# A nanobody against H/ACA ribonucleoprotein complex subunit 2

The surface this nanobody covers is assembled from distant parts of the target's chain: a loop near the N-terminus, a central helix with the loop and strand that follow it, and the C-terminal helix and tail. It mixes hydrophobic and charged side chains. The target is H/ACA ribonucleoprotein complex subunit 2 from the fungal group leotiomyceta. Every structure and binding outcome described here is a computed prediction, not a measurement.

Target sequence: MADQSAAWPLADDALQQEILDLVQQCQHYRQLKKGANEATKTLNRGVSELIILAADTNPLSIVLHLPLLSEDKNVPYVYVKSKTALGRACGVSRAVIAASITSNEGSELAGPIRALRDKIERLAI

Starting nanobody: QLQLVESGGGLVQAGGSMRLSCAASRNIVDYVFGWHRQAPGKQRELVAKILLKRIHYADSVKGRFTISRDNTKNTVYLQMNSLKVEDTAVYYCAAKDLLDLEAYWGQGTQVTVSS

Backbone model:
Amino acid sequence: MADQSAAWPLADDALQQEILDLVQQCQHYRQLKKGANEATKTLNRGVSELIILAADTNPLSIVLHLPLLSEDKNVPYVYVKSKTALGRACGVSRAVIAASITSNEGSELAGPIRALRDKIERLAI
Amino acid sequence: QLQLVESGGGLVQAGGSMRLSCAASRNIVDYVFGWHRQAPGKQRELVAKILLKRIHYADSVKGRFTISRDNTKNTVYLQMNSLKVEDTAVYYCAAKDLLDLEAYWGQGTQVTVSS
Repeated sequence: MADQSAAWPLADDALQQEILDLVQQCQHYRQLKKGANEATKTLNRGVSELIILAADTNPLSIVLHLPLLSEDKNVPYVYVKSKTALGRACGVSRAVIAASITSNEGSELAGPIRALRDKIERLAI
Repeated sequence: QLQLVESGGGLVQAGGSMRLSCAASRNIVDYVFGWHRQAPGKQRELVAKILLKRIHYADSVKGRFTISRDNTKNTVYLQMNSLKVEDTAVYYCAAKDLLDLEAYWGQGTQVTVSS
């Protein structure tokens, strides 16, 4: 219970499915970086559109710098409940604790990415 | 740990303006804030939130309400313009530390908009 209190904002089941579906599409279009270190690099380079984190990361402290860096870089972020589900969406057989959707203005995914970012921005405190 | 005190509510005529304040008991630099409201018989709803660099408004108040923060005074504001009877509610300030999910809530301030 206390560990889950630090995983904010947490997607509900419906939003989580939308996130994971988009992650899978972004992987196919090569607009996805996997891992906490790769996500950090995309934020520092200014190419990240959205950061996805797994709330069941143990310990959660492994990814807690990413919300702060995302705020500093003005990039939305969201937790999904399962690192295993995120790994599957990323196209790998292992768990993934963090992923970054990267910018490509010419991509067919630019609209869907913008729509998902808007939904995440509407999440309550 | 963190205490929030809302002020500035009261009675106002439709079309009028009002500014709510949310004073925090300590430094707020690393906190995200939201104003919520709850009208009689309805569920509490988000009105506006201010993150470290991002601001979001509910569609029903966009263009009429402005959220801001003053970190030197540890205070968050909600400027409400062009008020409507539908804006009548108890307004609550809420805060979270990004690393601690505990939500901190004020006691609320009543805003009543008369026609």

Residues are numbered sequentially along each chain, not by an antibody scheme. Each variant makes one swap in the nanobody and is compared with the parent, the best design up to that point.

## CDR3 and CDR2 between the target's termini and central helix

What does L101N do in CDR3? It is expected to make little difference, so the parent stays. Leucine rests against the target's S5 and A6, and asparagine keeps that contact while adding hydrogen bonds to their backbone. Those bonds may only repay the cost of taking the polar groups away from water.

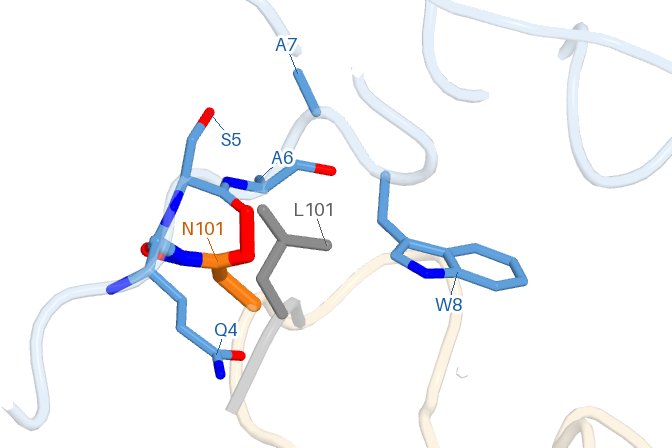
L101N beside target residues Q4 to W8, with the old side chain gray, the new one orange and the target's residues blue. Dashes in these pictures mark polar contacts in a single prediction; the text counts only contacts that most of the models share.

How does L52A fare in CDR2? This swap is expected to hurt. Leucine lies against the target's E71 and hydrogen-bonds to it through its own backbone, whereas the alanine variant cannot be placed reliably on the target. Alanine could make the same bond, which suggests that the larger side chain helps hold the backbone in position.

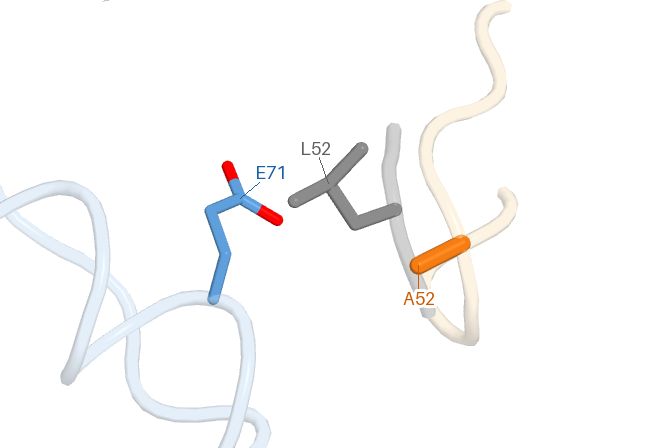
L52A with the target's E71.

What about a proline in CDR3, L101P? It is expected to help, and the variant becomes the parent. Proline touches the target's S5 but gives up leucine's contact with A6, and the binder's V32 loses the target's I125. The contacts do not explain the gain, though proline's restricted backbone may steady the loop.

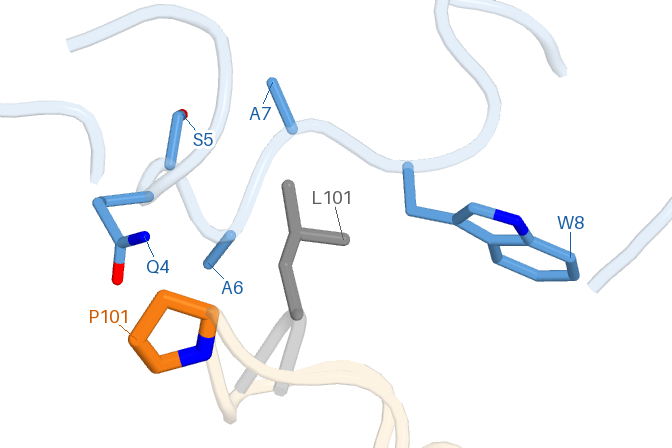
L101P beside target residues Q4 to W8.

What follows from A94L, at the base of CDR3? It is expected to hurt badly. Alanine sits against I125, the target's terminal residue, and with leucine no dependable binding arrangement emerges. The methyl group probably fills the available room already.

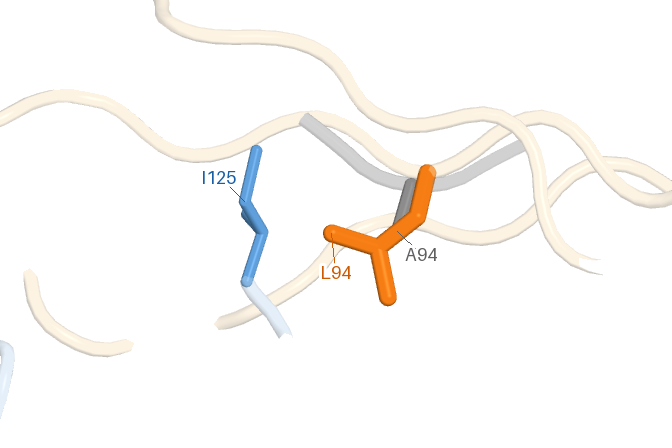
A94L with the target's I125.

And the neighboring swap, A95Y? This too is expected to hurt a great deal. Alanine only grazes the target's I125, yet with tyrosine the nanobody's placement becomes uncertain. A large ring here may crowd the target's tail or distort the base of CDR3.

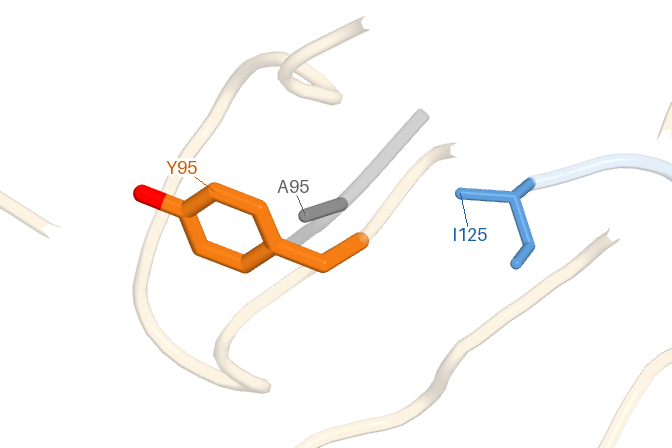
A95Y with the target's I125.

Back in CDR2, what does L52N do? The prediction is that it hurts. Asparagine keeps no consistent hold on the target, losing both leucine's packing and the backbone hydrogen bond to E71. The binder's K53 also loses its packing and hydrogen bond with the target's D72, and the binder's K49 parts from I125 in the target's tail. Together with L52A, this suggests that leucine's nonpolar bulk seats this stretch of CDR2.

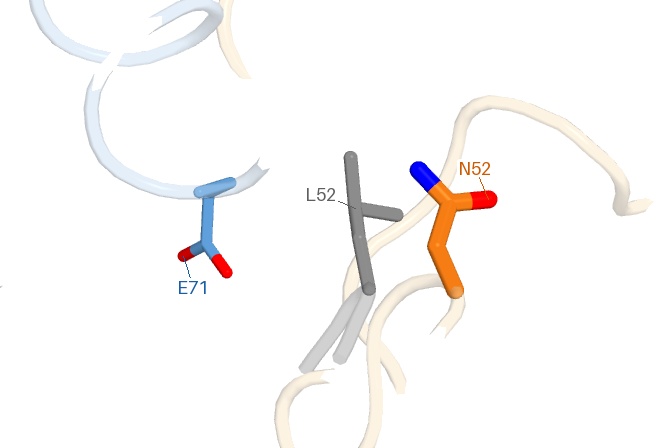
L52N with the target's E71.

## Around the target's central helix and W8

What happens when L51G removes a CDR2 side chain? The swap is expected to help and is carried forward. Leucine leans on the target's E71, which glycine hardly reaches. Meanwhile the binder's R54 trades its packing against the target's E121 for contact with E71 and V75. The extra space or flexibility may let CDR2 settle closer around the end of the helix.

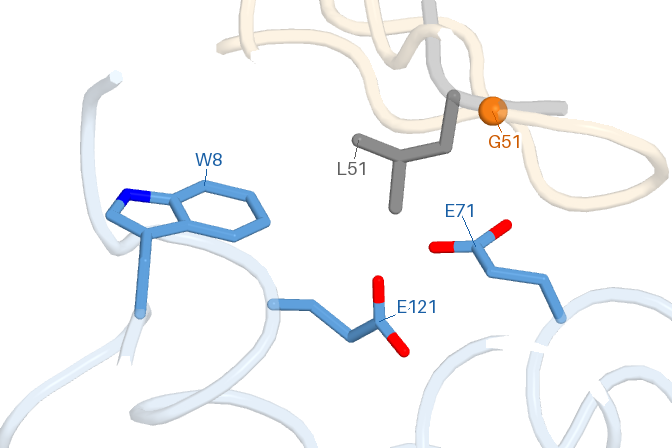
L51G with the target's W8, E71 and E121.

How does an aromatic ring fare in CDR3, with L98F? It is expected to hurt severely. Leucine nestles among the target's W8, P67, L68 and Y77, a largely hydrophobic patch, while phenylalanine meets only L68 and E71. The binder's A94 and L99 also lose the target's I125 and L68, respectively. The rigid ring seems to fit the patch poorly and displace its neighbors.

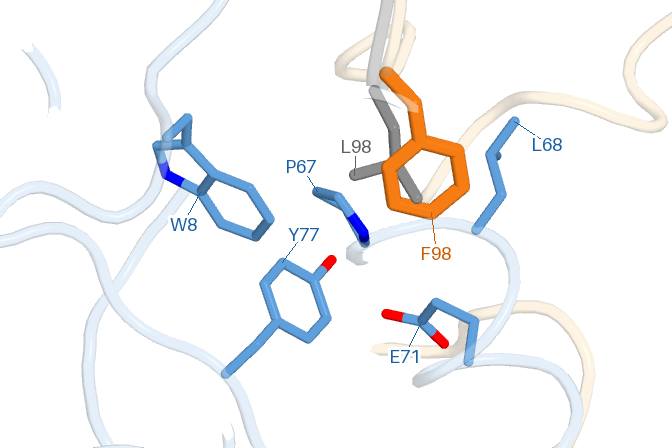
L98F among the target's W8, P67, L68, E71 and Y77.

What comes of exchanging one positive residue for another in CDR2, with R54K? It is expected to hurt a great deal. Arginine lies along the target's E71, N74 and V75 and forms salt bridges with E71 and E121, but lysine retains only the N74 contact. Other contacts shift, with the binder's V32 and K96 gaining the target's I125 while the binder's L46, H56 and L98 lose the target's A124, R122 and W8, respectively. Charge alone apparently cannot replace arginine's broad contact.

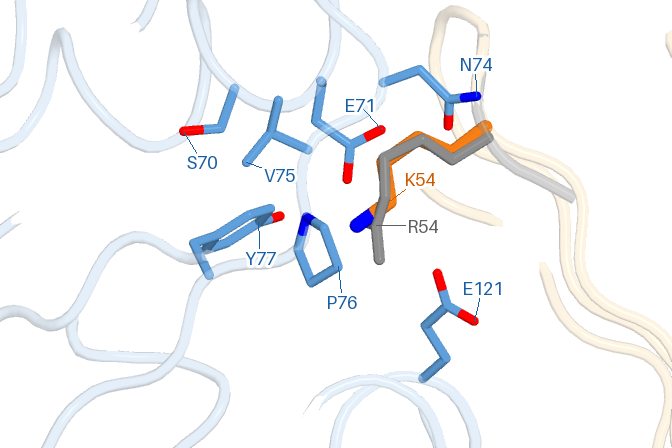
R54K with target residues including E71, N74, V75 and E121.

What does the shorter side chain of L98V do? It is expected to hurt. Valine still touches the target's P67 and L68 but falls short of W8 and Y77, and the binder's L46 loses the target's A124. Taken with L98F, this implies that leucine has both the reach and the shape to span the patch.

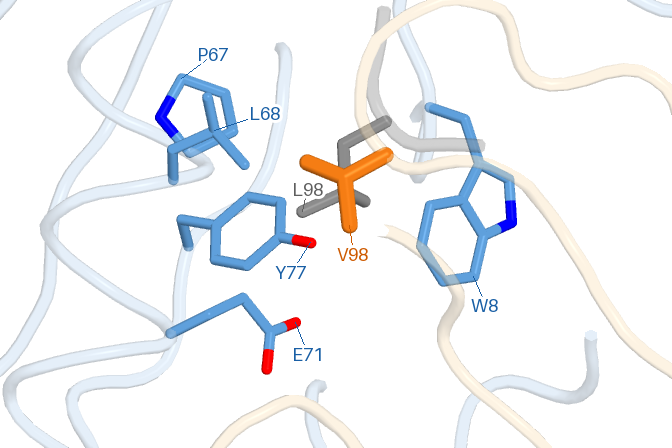
L98V among the target's W8, P67, L68, E71 and Y77.

How does V32A in CDR1 compare with the parent? This small swap is expected to hurt badly. Alanine touches the target's W8 just as valine does, so the local contact does not explain the result. Farther away, the binder's R54 gains a hydrogen bond to the target's N74 but loses its salt bridge to E71 and contact with V75, and the binder's P101 leaves the target's S5. Valine may help set how the whole nanobody sits.

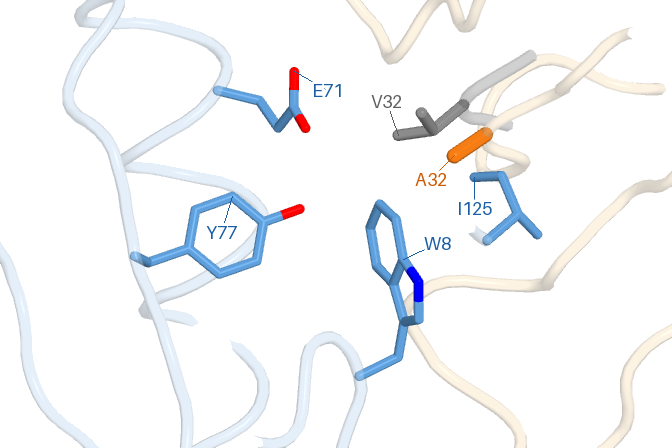
V32A with the target's W8, E71, Y77 and I125.

## CDR3 beside the target's N-terminal loop

What is the effect of D100S? It is expected to help, and serine joins the parent. Aspartate merely brushes the target's A6, and serine lies just as lightly on S5 and A6. The gains appear elsewhere: the binder's L52 meets the target's D72, its K53 forms a backbone-to-backbone hydrogen bond with the target's E71, and its K96 reaches the target's I125. Removing a charge with no partner on the target may allow a closer fit overall.

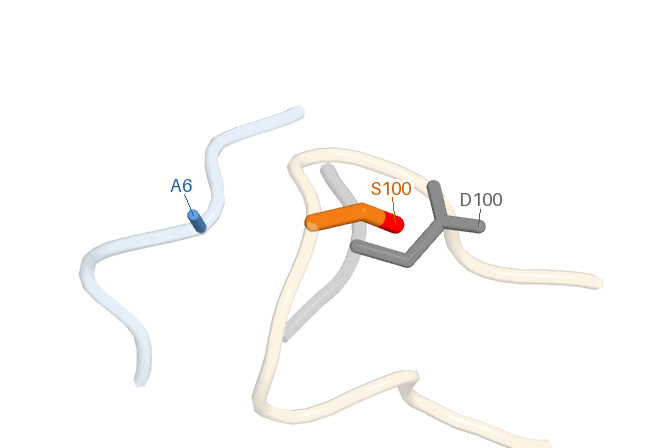
D100S with the target's A6.

What happens when K96D reverses a charge? The reversal is expected to hurt severely. Lysine lies against the target's W8 and I125, and the aspartate variant has no convincing bound position. Lysine's long hydrocarbon stem suits those nonpolar neighbors, whereas aspartate would probably bring a charge close to them while offering little to pack against.

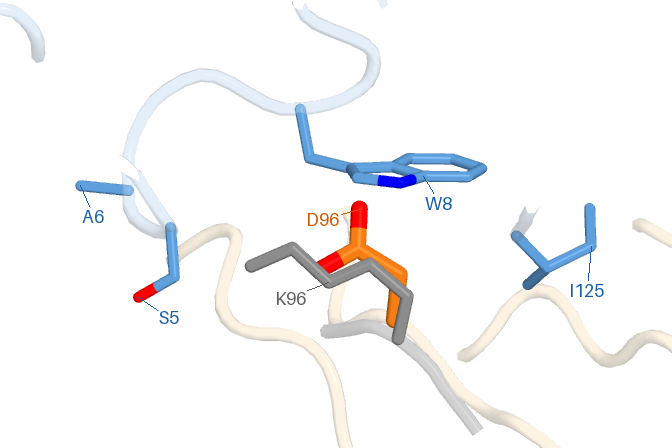
K96D with the target's S5, A6, W8 and I125.

## CDR2 between the target's helices

How does a hydrophobic residue fare with R54I? It is expected to help, giving a new parent. Arginine by now touches the target's E71, N74, V75 and Y77, with a salt bridge to E71. Isoleucine gives up the bridge but covers the same residues, while the binder's K53 and L98 gain the target's N74 and Y77, respectively. Since lysine keeps the charge and loses most of the packing, coverage appears to matter more than charge here.

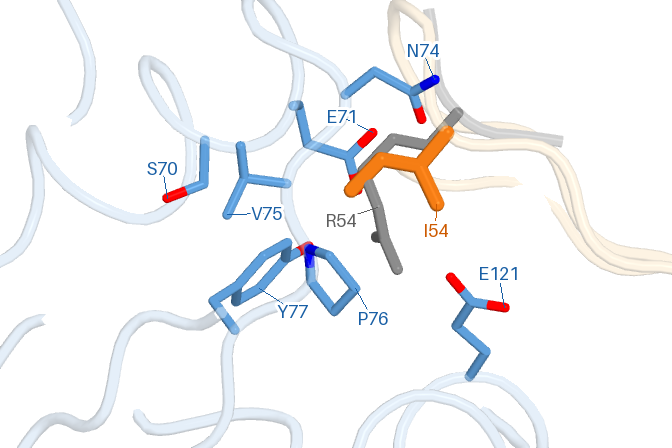
R54I with target residues including E71, N74, V75 and Y77.

What does H56N do nearby? It is expected to hurt. Histidine rests across the target's E121 and R122, while asparagine touches and hydrogen-bonds to E121 alone. The binder's K62 also comes near the target's like-charged R122, and the contacts just gained by the binder's K53 and L98 disappear. The new hydrogen bond seems not to offset these changes.

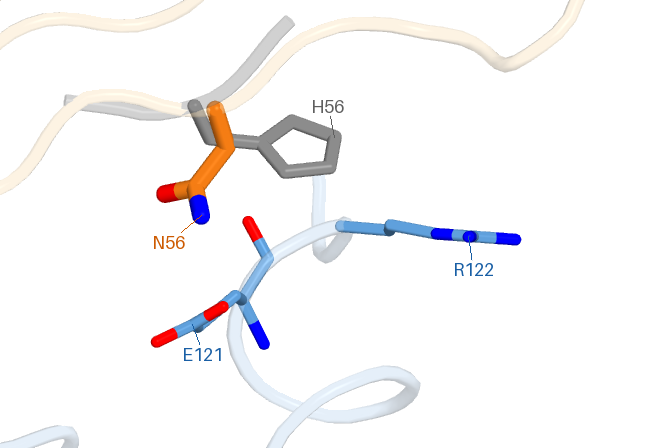
H56N with the target's E121 and R122.

What results from G51R? This swap is expected to hurt greatly. Glycine only skims the target's E71, and although arginine might in principle pair with that acid, the variant finds no reliable seat. As glycine also outperforms leucine, space or backbone freedom is the likely requirement.

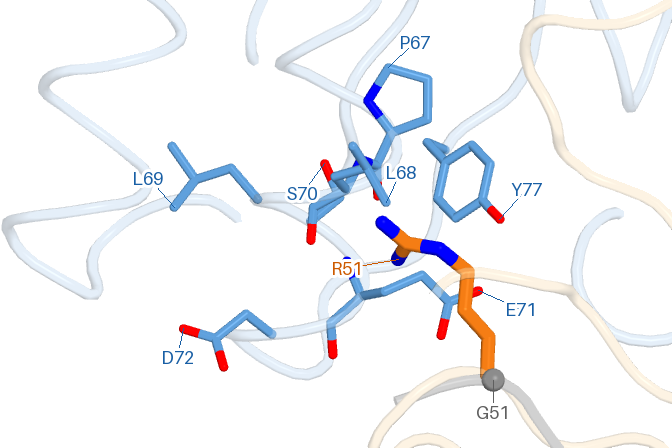
G51R, with the variant laid onto the parent's pose, beside target residues P67 to D72 and Y77.

## The target's W8 and C-terminal tail

How does V32Y fare in CDR1? It is expected to hurt badly. Valine contacts the target's W8, and with tyrosine the complex is no longer predicted with confidence. Alanine also does poorly, so the site seems to call for an intermediate size.

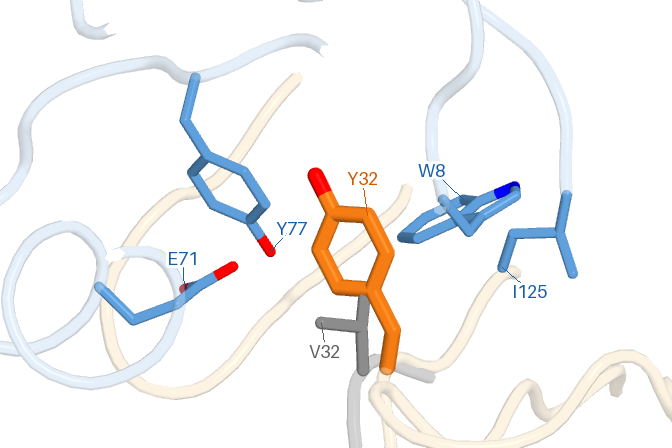
V32Y with the target's W8, E71, Y77 and I125.

What about K96I in CDR3? It is expected neither to help nor to hurt, and the parent keeps lysine. Isoleucine preserves the contacts with the target's W8 and I125, although the binder's K53 loses the target's N74 and its P101 loses the target's Q4 and S5. Alongside K96D, this suggests that nonpolar contact is what counts and that the positive charge is dispensable.

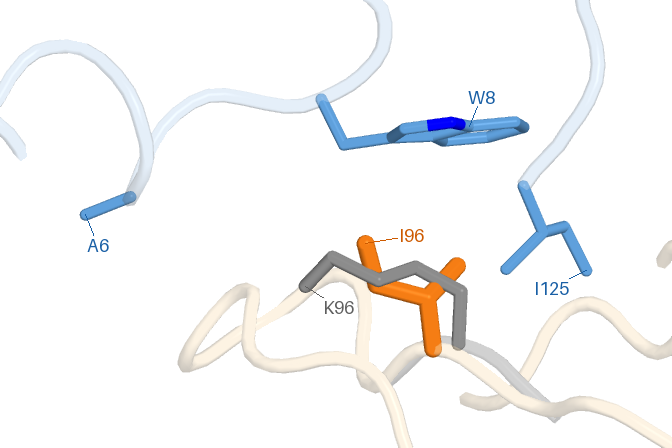
K96I with the target's A6, W8 and I125.

What does K49N do in CDR2? It is expected to hurt a great deal. Lysine donates hydrogen bonds to the backbone of the target's E121 and L123, where the C-terminal helix ends, and the asparagine variant has no trustworthy placement. Free carbonyls at a helix end suit a positive amino group, and asparagine is neutral and probably too short to reach them.

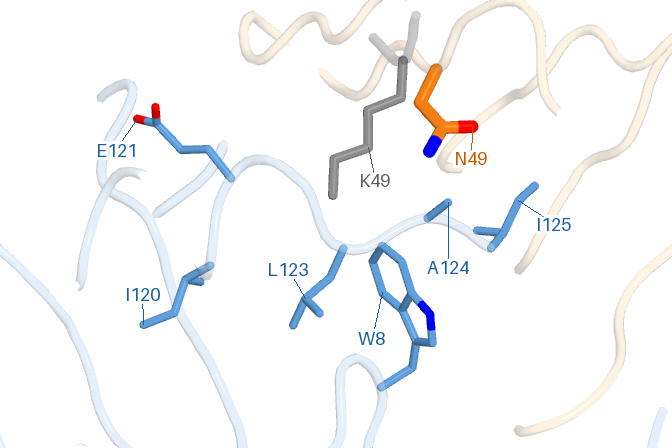
K49N with target residues including E121, L123, A124 and I125.

## The whole interface

The best design combines L51G, R54I, D100S and L101P. It is predicted to be a far better binder than the start, and its interface is modelled with confidence.

Final nanobody: QLQLVESGGGLVQAGGSMRLSCAASRNIVDYVFGWHRQAPGKQRELVAKIGLKIIHYADSVKGRFTISRDNTKNTVYLQMNSLKVEDTAVYYCAAKDLLSPEAYWGQGTQVTVSS

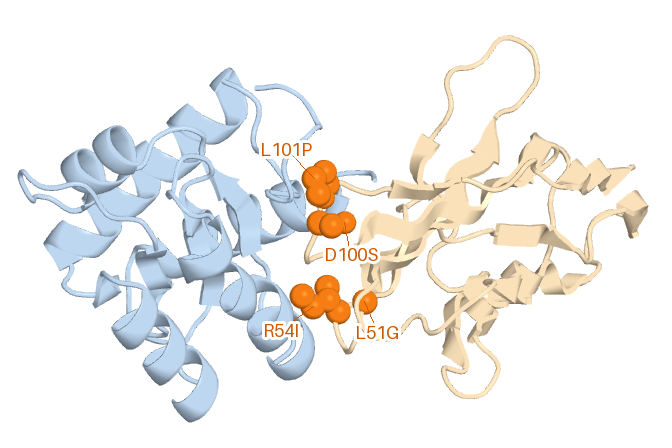
The final complex, with the target pale blue, the binder pale orange and the side chains that differ from the start as orange spheres.

On the target's hydrophobic surface, the predictions favor closely sized nonpolar contacts. Leucine at binder position 98 spans the target's W8, P67, L68 and Y77, and valine at 32 adjoins the same tryptophan. Lysine or isoleucine at 96 links the target's W8 and I125, while alanines at 94 and 95 appear to leave room for the tail.

Around the target's E71, they favor a CDR2 with glycine at 51, leucine at 52 and isoleucine at 54, with the binder's K53 pairing with the target's D72. At the C-terminal helix, they favor lysine at 49 to bond to the backbone and histidine at 56 to cover the target's E121 and R122. The binder's framework residues H36, L46 and D59 also meet this end of the target, though no variant tests them. Beside the N-terminal loop, serine at 100 and proline at 101 are preferred despite their modest contact.

The predictions argue against bulk at binder positions 51, 94 and 95, a change of size in either direction at 32 or 98, aspartate at 96 and lysine at 54. They also disfavor alanine or asparagine at 52 and asparagine at 49 or 56. Across this surface, they reward a well-fitting shape more consistently than an added side-chain hydrogen bond or a conserved charge.